Client: The target is a Schlafen AlbA-2 domain-containing protein from Bacillus.

Target sequence: MENAKKIFIKFEQEGFSYIQQMIIKQQEENIFLTFQCKKNCTNSVLSIDDKRNYGKGISFFSHASGGLIIWGIASNKNNNGVHVAKKIQPISNGKEFFSNLNDLFSKNFNTTNQDVKNIYIPFPKEENRGFVITYVPRKDYLLKLNDYYTKTRDNFVMMMGQILLNDMLKNRKQLRESL

Starting minibinder: SEEFRKGTKLLVKVLKSFTDEERELALKALSFVGLDLQFGFPPKEKDVETAKRILKKHPGGKEVIELFEPYFSGKKPPTPEDLKKFVEKMRKAN

The two are predicted to dock like this:
């Protein structure tokens, strides 16, 4: 079981308690984890910033070893300059935000062999305010390329996979412009 | 862009001195920087800060930062040709 999936299961099983643990232990961002504070946490509307952060996470994690975007945690530098989970910022109308992310994925990133999964974690006793965890599995069609990736993980090939990402985002941009 | 190619060659060399954790985090940060540039956005400050923090710890890292500064600041996106050559060089260095 990949590391990102193990972490995602903890969010599914423990819910808000695991969000609190991230804050308490000052969880560092790493190859599997990106903390994201929604641009405007007082509503569910996807800003341009929210959309780019979603797309970046999907593109990087799907070409890497999988990963998670954790929406509703603000990160900041600790005393050593390392970005860590600092405080919660639950999202108002969070169930709608969750639906908006699912809709955006369906329109722009959906592939037959790889599914991004979002889950909603409510703030205690407040069903409509909370957090979203976006799980991005590694793309199945990269299994052969995964042999390359395993060998080149140390060589930054994934860092500069922007050509592949550009093709995916070109499709999203074209769809938006045709509306 | 000669600066991007020089920076790429030096980055490959400098990455060899990283721990596995440092390498993974630096590669993630630099990938997010590149993705922002491809979308036409300035890179996020936390991604630039993370990349620079790790690079500064290692011999040659400050020179990589200097060569990549136009990209870190968002003033000059890499061309598609620059990215293609970078990917090819990273594969060969493997």
């Amino acid at each position: 079981m990949e590391n990102a999936k193990k972490i995602f299961i903890k969010f599914e099983q423990e819910g808000f308690s695991y969000i609190q643990q991230m804050i308490i232990k000052q969880q560092e961002e790493n190859i599997f984890l990106t903390f994201q504070c929604k641009k405007n946490c007082t509503n569910s509307v996807l800003s341009i910033d929210d959309k780019r952060n979603y797309g970046k996470g999907i593109s990087f994690f799907s070409h890497a070893s999988g990963g998670l975007i954790i929406w509703g945690i603000a990160s900041n530098k600790n005393n050593n300059g390392v970005h860590v989970a600092k405080k919660i910022q639950p999202i108002s109308n969070g169930k709608e935000f969750f639906s908006n992310l699912n809709d955006l994925f369906s329109k722009n990133f959906n592939t037959t062999n790889q599914d991004v999964k979002n889950i909603y974690i409510p703030f205690p006793k407040e069903e409509n305010r909370g957090f979203v965890i976006t799980y991005v599995p590694r793309k199945d069609y990269l299994l052969k390329l995964n042999d390359y990736y395993t060998k080149t993980r140390d060589n930054f090939v994934m860092m500069m996979g922007q050509i592949l990402l550009n093709d995916m985002l070109k499709n999203r941009k074209q769809l938006r412009e045709s509306l | 862009s000669e600066e991007f190619r020089k920076g790429t060659k030096l980055l490959v060399k400098v990455l060899k001195s990283f721990t596995d954790e440092e390498r993974e985090l630096a590669l993630k940060a630099l990938s997010f920087v590149g993705l922002d540039l491809q979308f036409g956005f300035p890179p996020k400050e936390k991604d630039v800060e993370t990349a620079k923090r790790i690079l500064k710890k290692h011999p040659g890292g400050k020179e990589v930062i200097e060569l990549f500064e136009p990209y870190f600041s968002g003033k000059k996106p890499p061309t598609p040709e620059d990215l293609k050559k970078f990917v090819e060089k990273m594969r060969k260095a493997n």

Consultant: All structures and binding outcomes here are computed predictions, not measurements.

Client: The first variant has L25Q and K46Y. Binder L25 touches target N30, while K46 forms a salt bridge with target E29, touches H83 and hydrogen-bonds to the F35 backbone. What happens to binding?

Consultant: Predicted binding falls sharply, and the binder has no reliable placement. Losing the lysine's charge may contribute, but this variant cannot separate the two mutations.

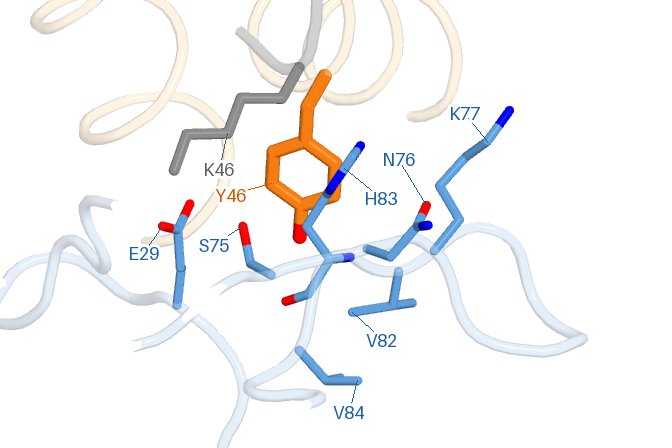
K46Y laid onto the earlier pose, with the old side chain gray, the new one orange and target residues, including E29 and H83, blue. The close-ups each come from a single predicted structure, whose polar contacts are dashed; the description keeps to bonds found in a majority of the models.

Client: Binder K28 lies against target N30, I31, F60 and F61 and hydrogen-bonds to T34 and the N30 and L33 backbones. Binder K44 hydrogen-bonds to target Q36. Is K28S with K44T a better binder?

Consultant: No, it is predicted to be far poorer, with no dependable pose. Serine is probably too short to replace K28, though K44T may contribute.

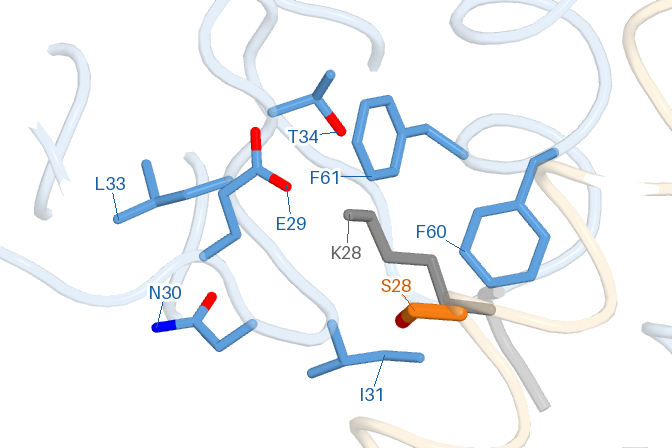
K28S laid onto the earlier pose, near target N30, I31, T34 and F60.

Client: Binder R23 has no steady contact, L27 grazes target F60, P42's backbone hydrogen-bonds to target R52, and R53 meets target G81 and V82. Would R23A, L27F, P42V and R53G together bind less well?

Consultant: No, about as well in the prediction, so the starting design stays. In a shifted pose, F27 rests on target F60 and M160, V42 keeps the backbone bond, and G53 loses the arginine's contacts. Gains and losses may cancel.

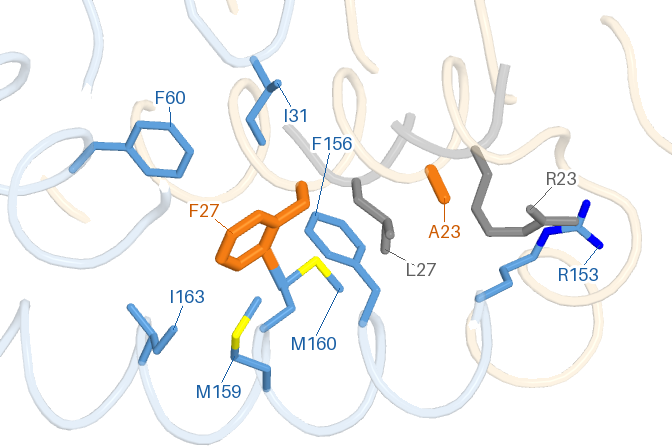
L27F and R23A, with target I31, F60, F156 and M160.

Client: What does K46Y alone do, given that lysine's contacts with target E29, F35 and H83?

Consultant: It impairs predicted binding. The pose moves and tyrosine keeps only H83, suggesting that the salt bridge and backbone bond matter. The larger drop in the first variant hints that L25Q adds harm there.

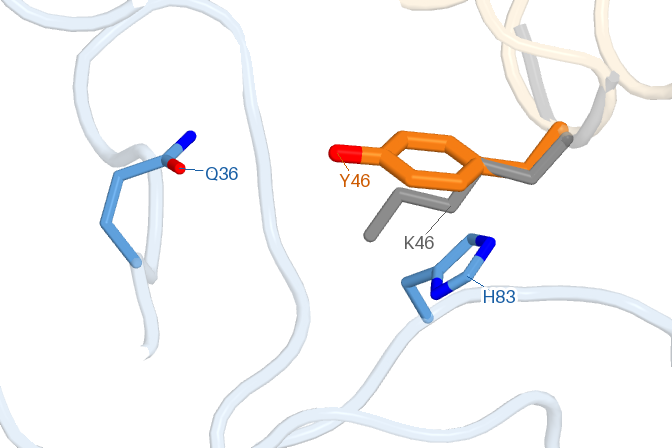
K46Y near target Q36 and H83, with the old binder laid onto the new pose.

Client: Binder K44 bonds to target Q36, and F86 sits against target M159 and M160. Does K44D with F86Y beat the running best?

Consultant: No, its modelled binding is far poorer. The binder shifts, and D44 pairs with target R52, but Y86 loses steady contact. Its added hydroxyl may suit the greasy methionines poorly, although neither mutation is isolated.

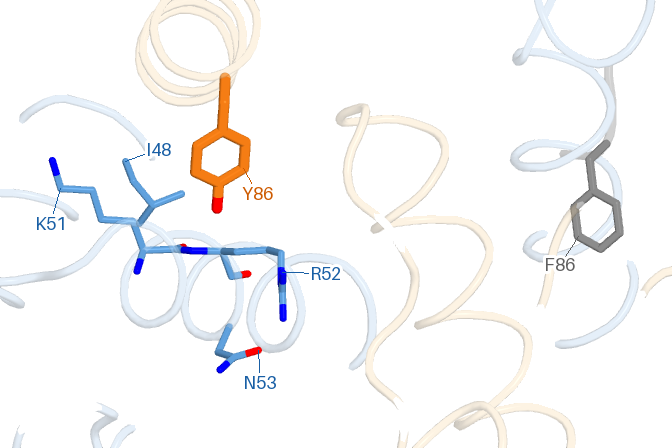
F86Y, with target I48, K51, R52 and N53 and the old binder laid onto the new pose.

Client: Binder loop residue F41 touches target I48 and R52. In helix 3, E49 pairs with target K77 and hydrogen-bonds to H83. Would F41A with E49D bind less well?

Consultant: No, it is predicted to bind better and becomes the running best. A41 still touches R52, while D49 keeps both polar links and now also rests against H83. The smaller side chains may let the binder settle into its shifted pose, but neither can take sole credit.

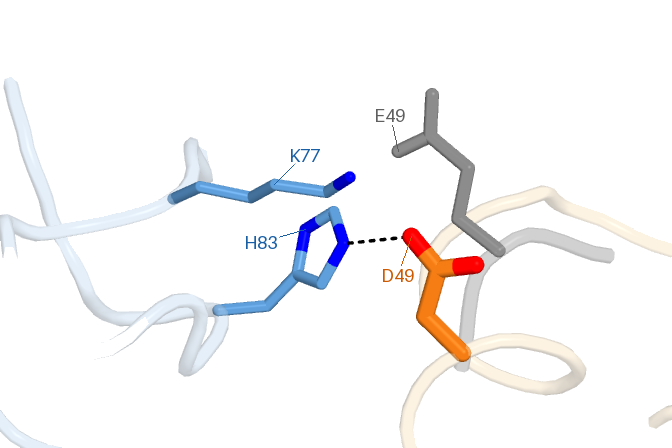
E49D beside target K77 and H83.

Client: In helix 2, binder L27 now touches target G161, L164 and M168, and F32 touches target T34, K56 and F60. How do L27G and F32N affect binding?

Consultant: They greatly impair predicted binding, leaving no trustworthy pose. Both remove hydrophobic bulk, a likely cause, and glycine may also loosen the helix.

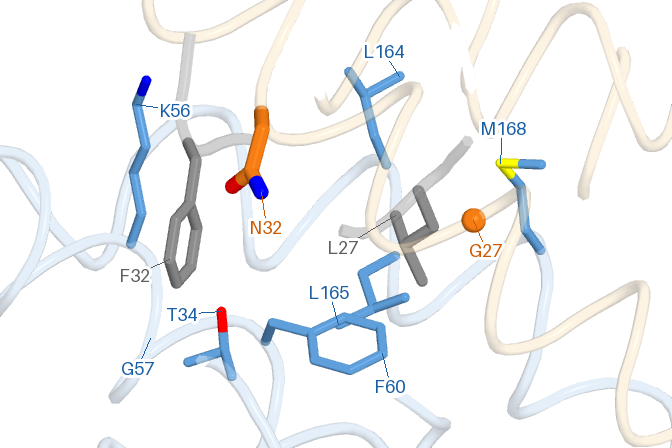
L27G and F32N, with target K56, F60, L164 and M168.

Client: Next come F32W, V33E, K46R and R53K. Binder F32 meets target T34, K56 and F60; V33 meets target V157; K46 holds target E29, F35 and H83; and R53 contacts target E28 and V82. Is this better?

Consultant: No, it is computed to be far poorer, with no reliable placement to explain why. Tryptophan might crowd its site, or glutamate might bury a charge.

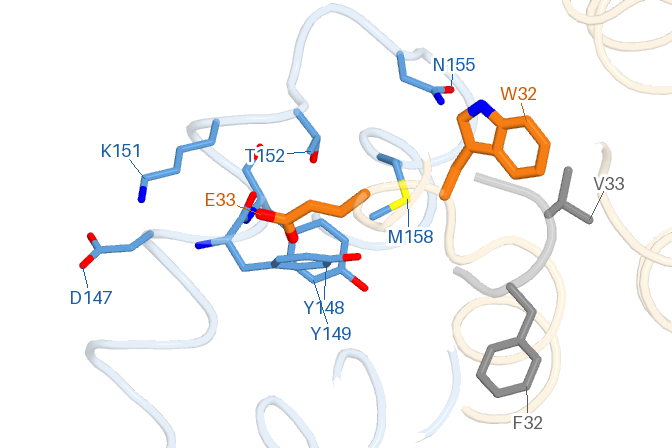
F32W and V33E laid onto the earlier pose, with target Y148, T152 and N155.

Client: Binder E24 touches target I31 and M168, Q38 skims target Y148 and T152, F39 lies on target R52 and K56, and P80 has no steady partner. Would E24Q, Q38M, F39D and P80D weaken binding?

Consultant: No, predicted binding improves, and all four join the running best. In an adjusted pose, Q24 keeps target M168, M38 meets target R153 and F156, D39 forms a salt bridge with R153, and D80 hydrogen-bonds to target T152. An acid plausibly suits this arginine-rich patch, though the gain belongs to the group.

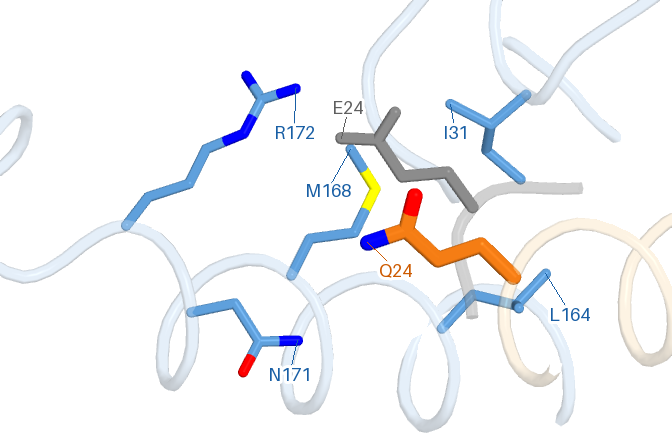
E24Q near target I31, L164 and M168.

Client: Binder Q24 touches target M168, A26 has no steady contact, S31 touches target F60, and K44 bonds to target Q36 and N53 near the like-charged K56. What do Q24D, A26L, S31T and K44D do?

Consultant: They have little predicted effect and are not kept. T31 adds target M160, but D24 sits near the negative target D167, and neither L26 nor D44 makes lasting contact. Extra packing may offset the repulsion.

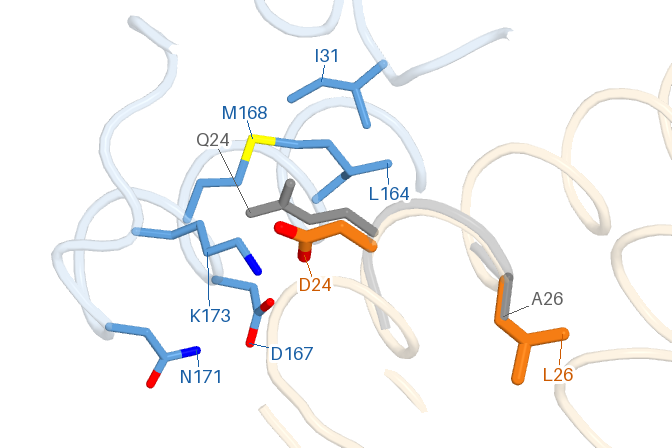
Q24D and A26L, with target I31, D167 and M168.

Client: Binder L27 touches target L164, K28 pairs with target E29 beside N30 and F60, F86 touches target F156 and M160, and N94 touches target I163. Is the L27I, K28Y, F86R, N94V variant better?

Consultant: No, it is expected to bind far more poorly. The pose shifts, and although I27 adds contacts, Y28 lacks the salt bridge, and R86 and V94 disengage. Removing one useful charge and putting another at a hydrophobic patch could both hurt.

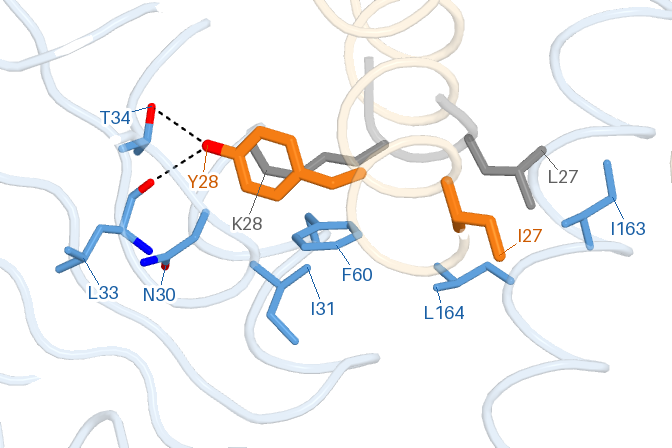
K28Y and L27I, with target N30, T34, F60 and L164.

Client: With binder Q24 on target M168 and K44 bonded to target Q36 and N53, would Q24I plus K44P bind less well?

Consultant: No, modelled binding is about equal, and the running best stays. I24 reaches target I31, D167 and M168, while P44 only brushes target K56. The lysine's hydrogen bonds seem dispensable, or the new packing compensates.

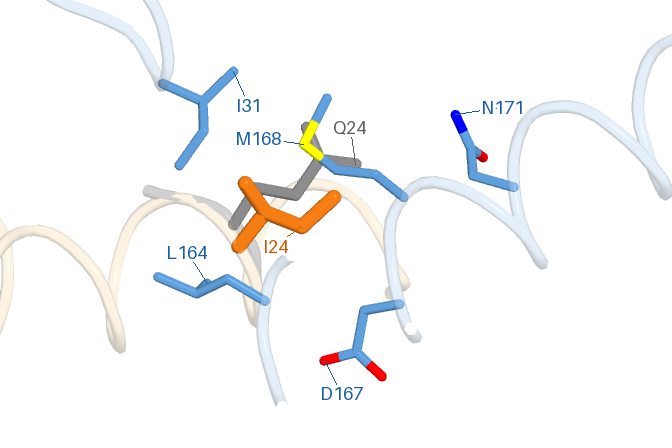
Q24I beside target I31, D167 and M168.

Client: Binder A41 touches target R52, and L83 in helix 5 rests on target T152 and F156. What is the effect of A41I with L83E?

Consultant: It impairs predicted binding. I41 still touches R52, but E83 loses both contacts. A charge probably suits the surface of F156 poorly, though added bulk at position 41 may also cost something.

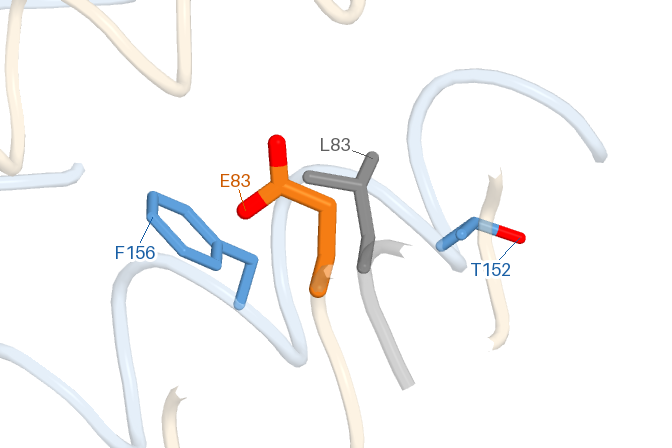
L83E with target T152 and F156.

Client: Binder G34, in helix 2, hardly reaches target F156. Is G34A better than the running best?

Consultant: Yes, it is the better binder in the prediction and is carried forward. A34 rests on F156, and binder S31 now does too. The methyl group probably fills a small gap and may steady the helix.

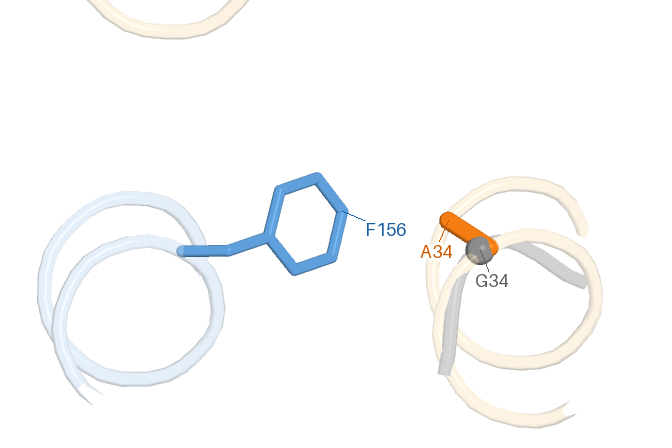
G34A beside target F156.

Client: Binder D39 pairs with target R153, and both D39 and A41 touch target R52. Would D39E with A41P bind less well?

Consultant: Yes, much less well, by prediction. Both new residues touch R52, but the R153 salt bridge disappears. Glutamate may be too long for that pairing, or proline may distort the loop.

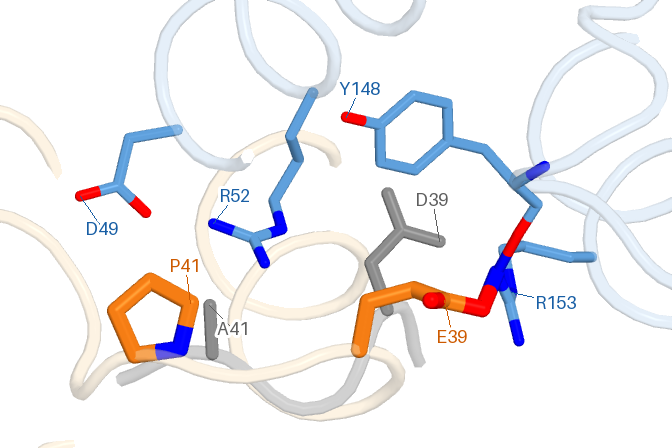
D39E and A41P, with target R52, Y148 and R153.

Client: Binder L27 lies against target M160 and L164. What does L27W do to binding?

Consultant: It weakens predicted binding. W27 meets target I31, F60 and A64 instead, the pose shifts, and binder D20 loses its hydrogen bond to target N171. The ring is probably too large for the leucine's site.

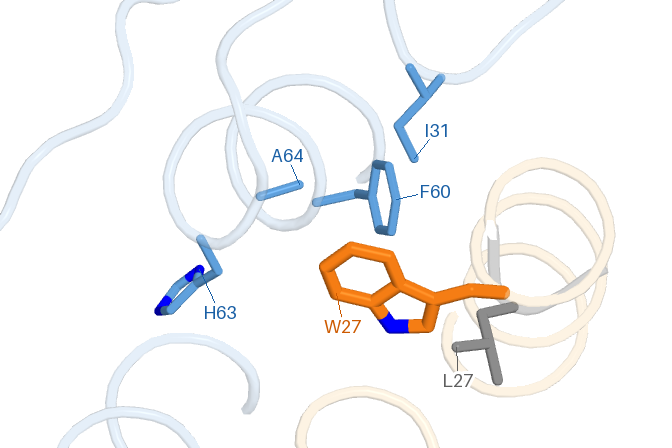
L27W near target I31, F60 and A64, with the old binder laid onto the new pose.

Client: Which design is best overall?

Consultant: The one carrying E24Q, G34A, Q38M, F39D, F41A, E49D and P80D. It is predicted to bind far better than the start, with a confidently modelled interface.

Its sequence: SEEFRKGTKLLVKVLKSFTDEERQLALKALSFVALDLMDGAPPKEKDVDTAKRILKKHPGGKEVIELFEPYFSGKKPPTDEDLKKFVEKMRKAN

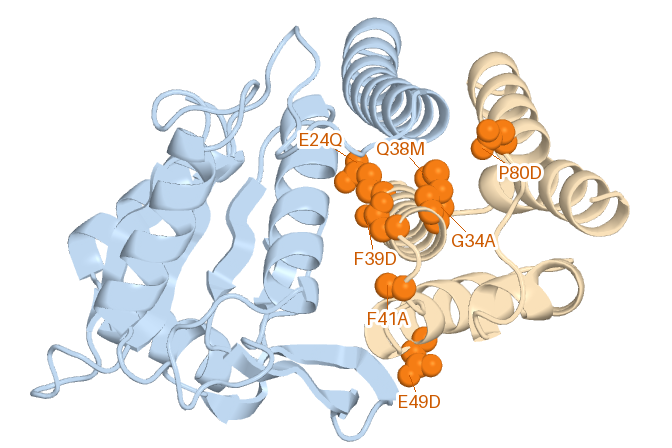
The final complex, with the target pale blue, the binder pale orange and side chains that differ from the start as orange spheres.

Client: What does this target want from a binder?

Consultant: The predictions favor hydrophobic packing on target F60, F156, M160 and L164, flanked by matched charges. Binder helix 2 supplies a medium-sized L27, an aromatic F32, a small A34, and nonpolar L35 and M38, while helix 5 adds L83, F86 and V87. Only A34 is isolated as an improvement.

Around that core, they favor binder lysines at 28 and 46 for target E29 and the nearby backbone, and aspartates at 39, 49 and 80 for target R153, K77 and T152 respectively. Alanine suits binder position 41, while 24 and 44 appear more tolerant.

They disfavor tryptophan at binder position 27 and tyrosine at 46. With less certainty, because those mutations come in groups, they also argue against stripping bulk from 27 and 32, replacing K28, putting charges at 83 or 86, and combining a longer acid at 39 with proline at 41.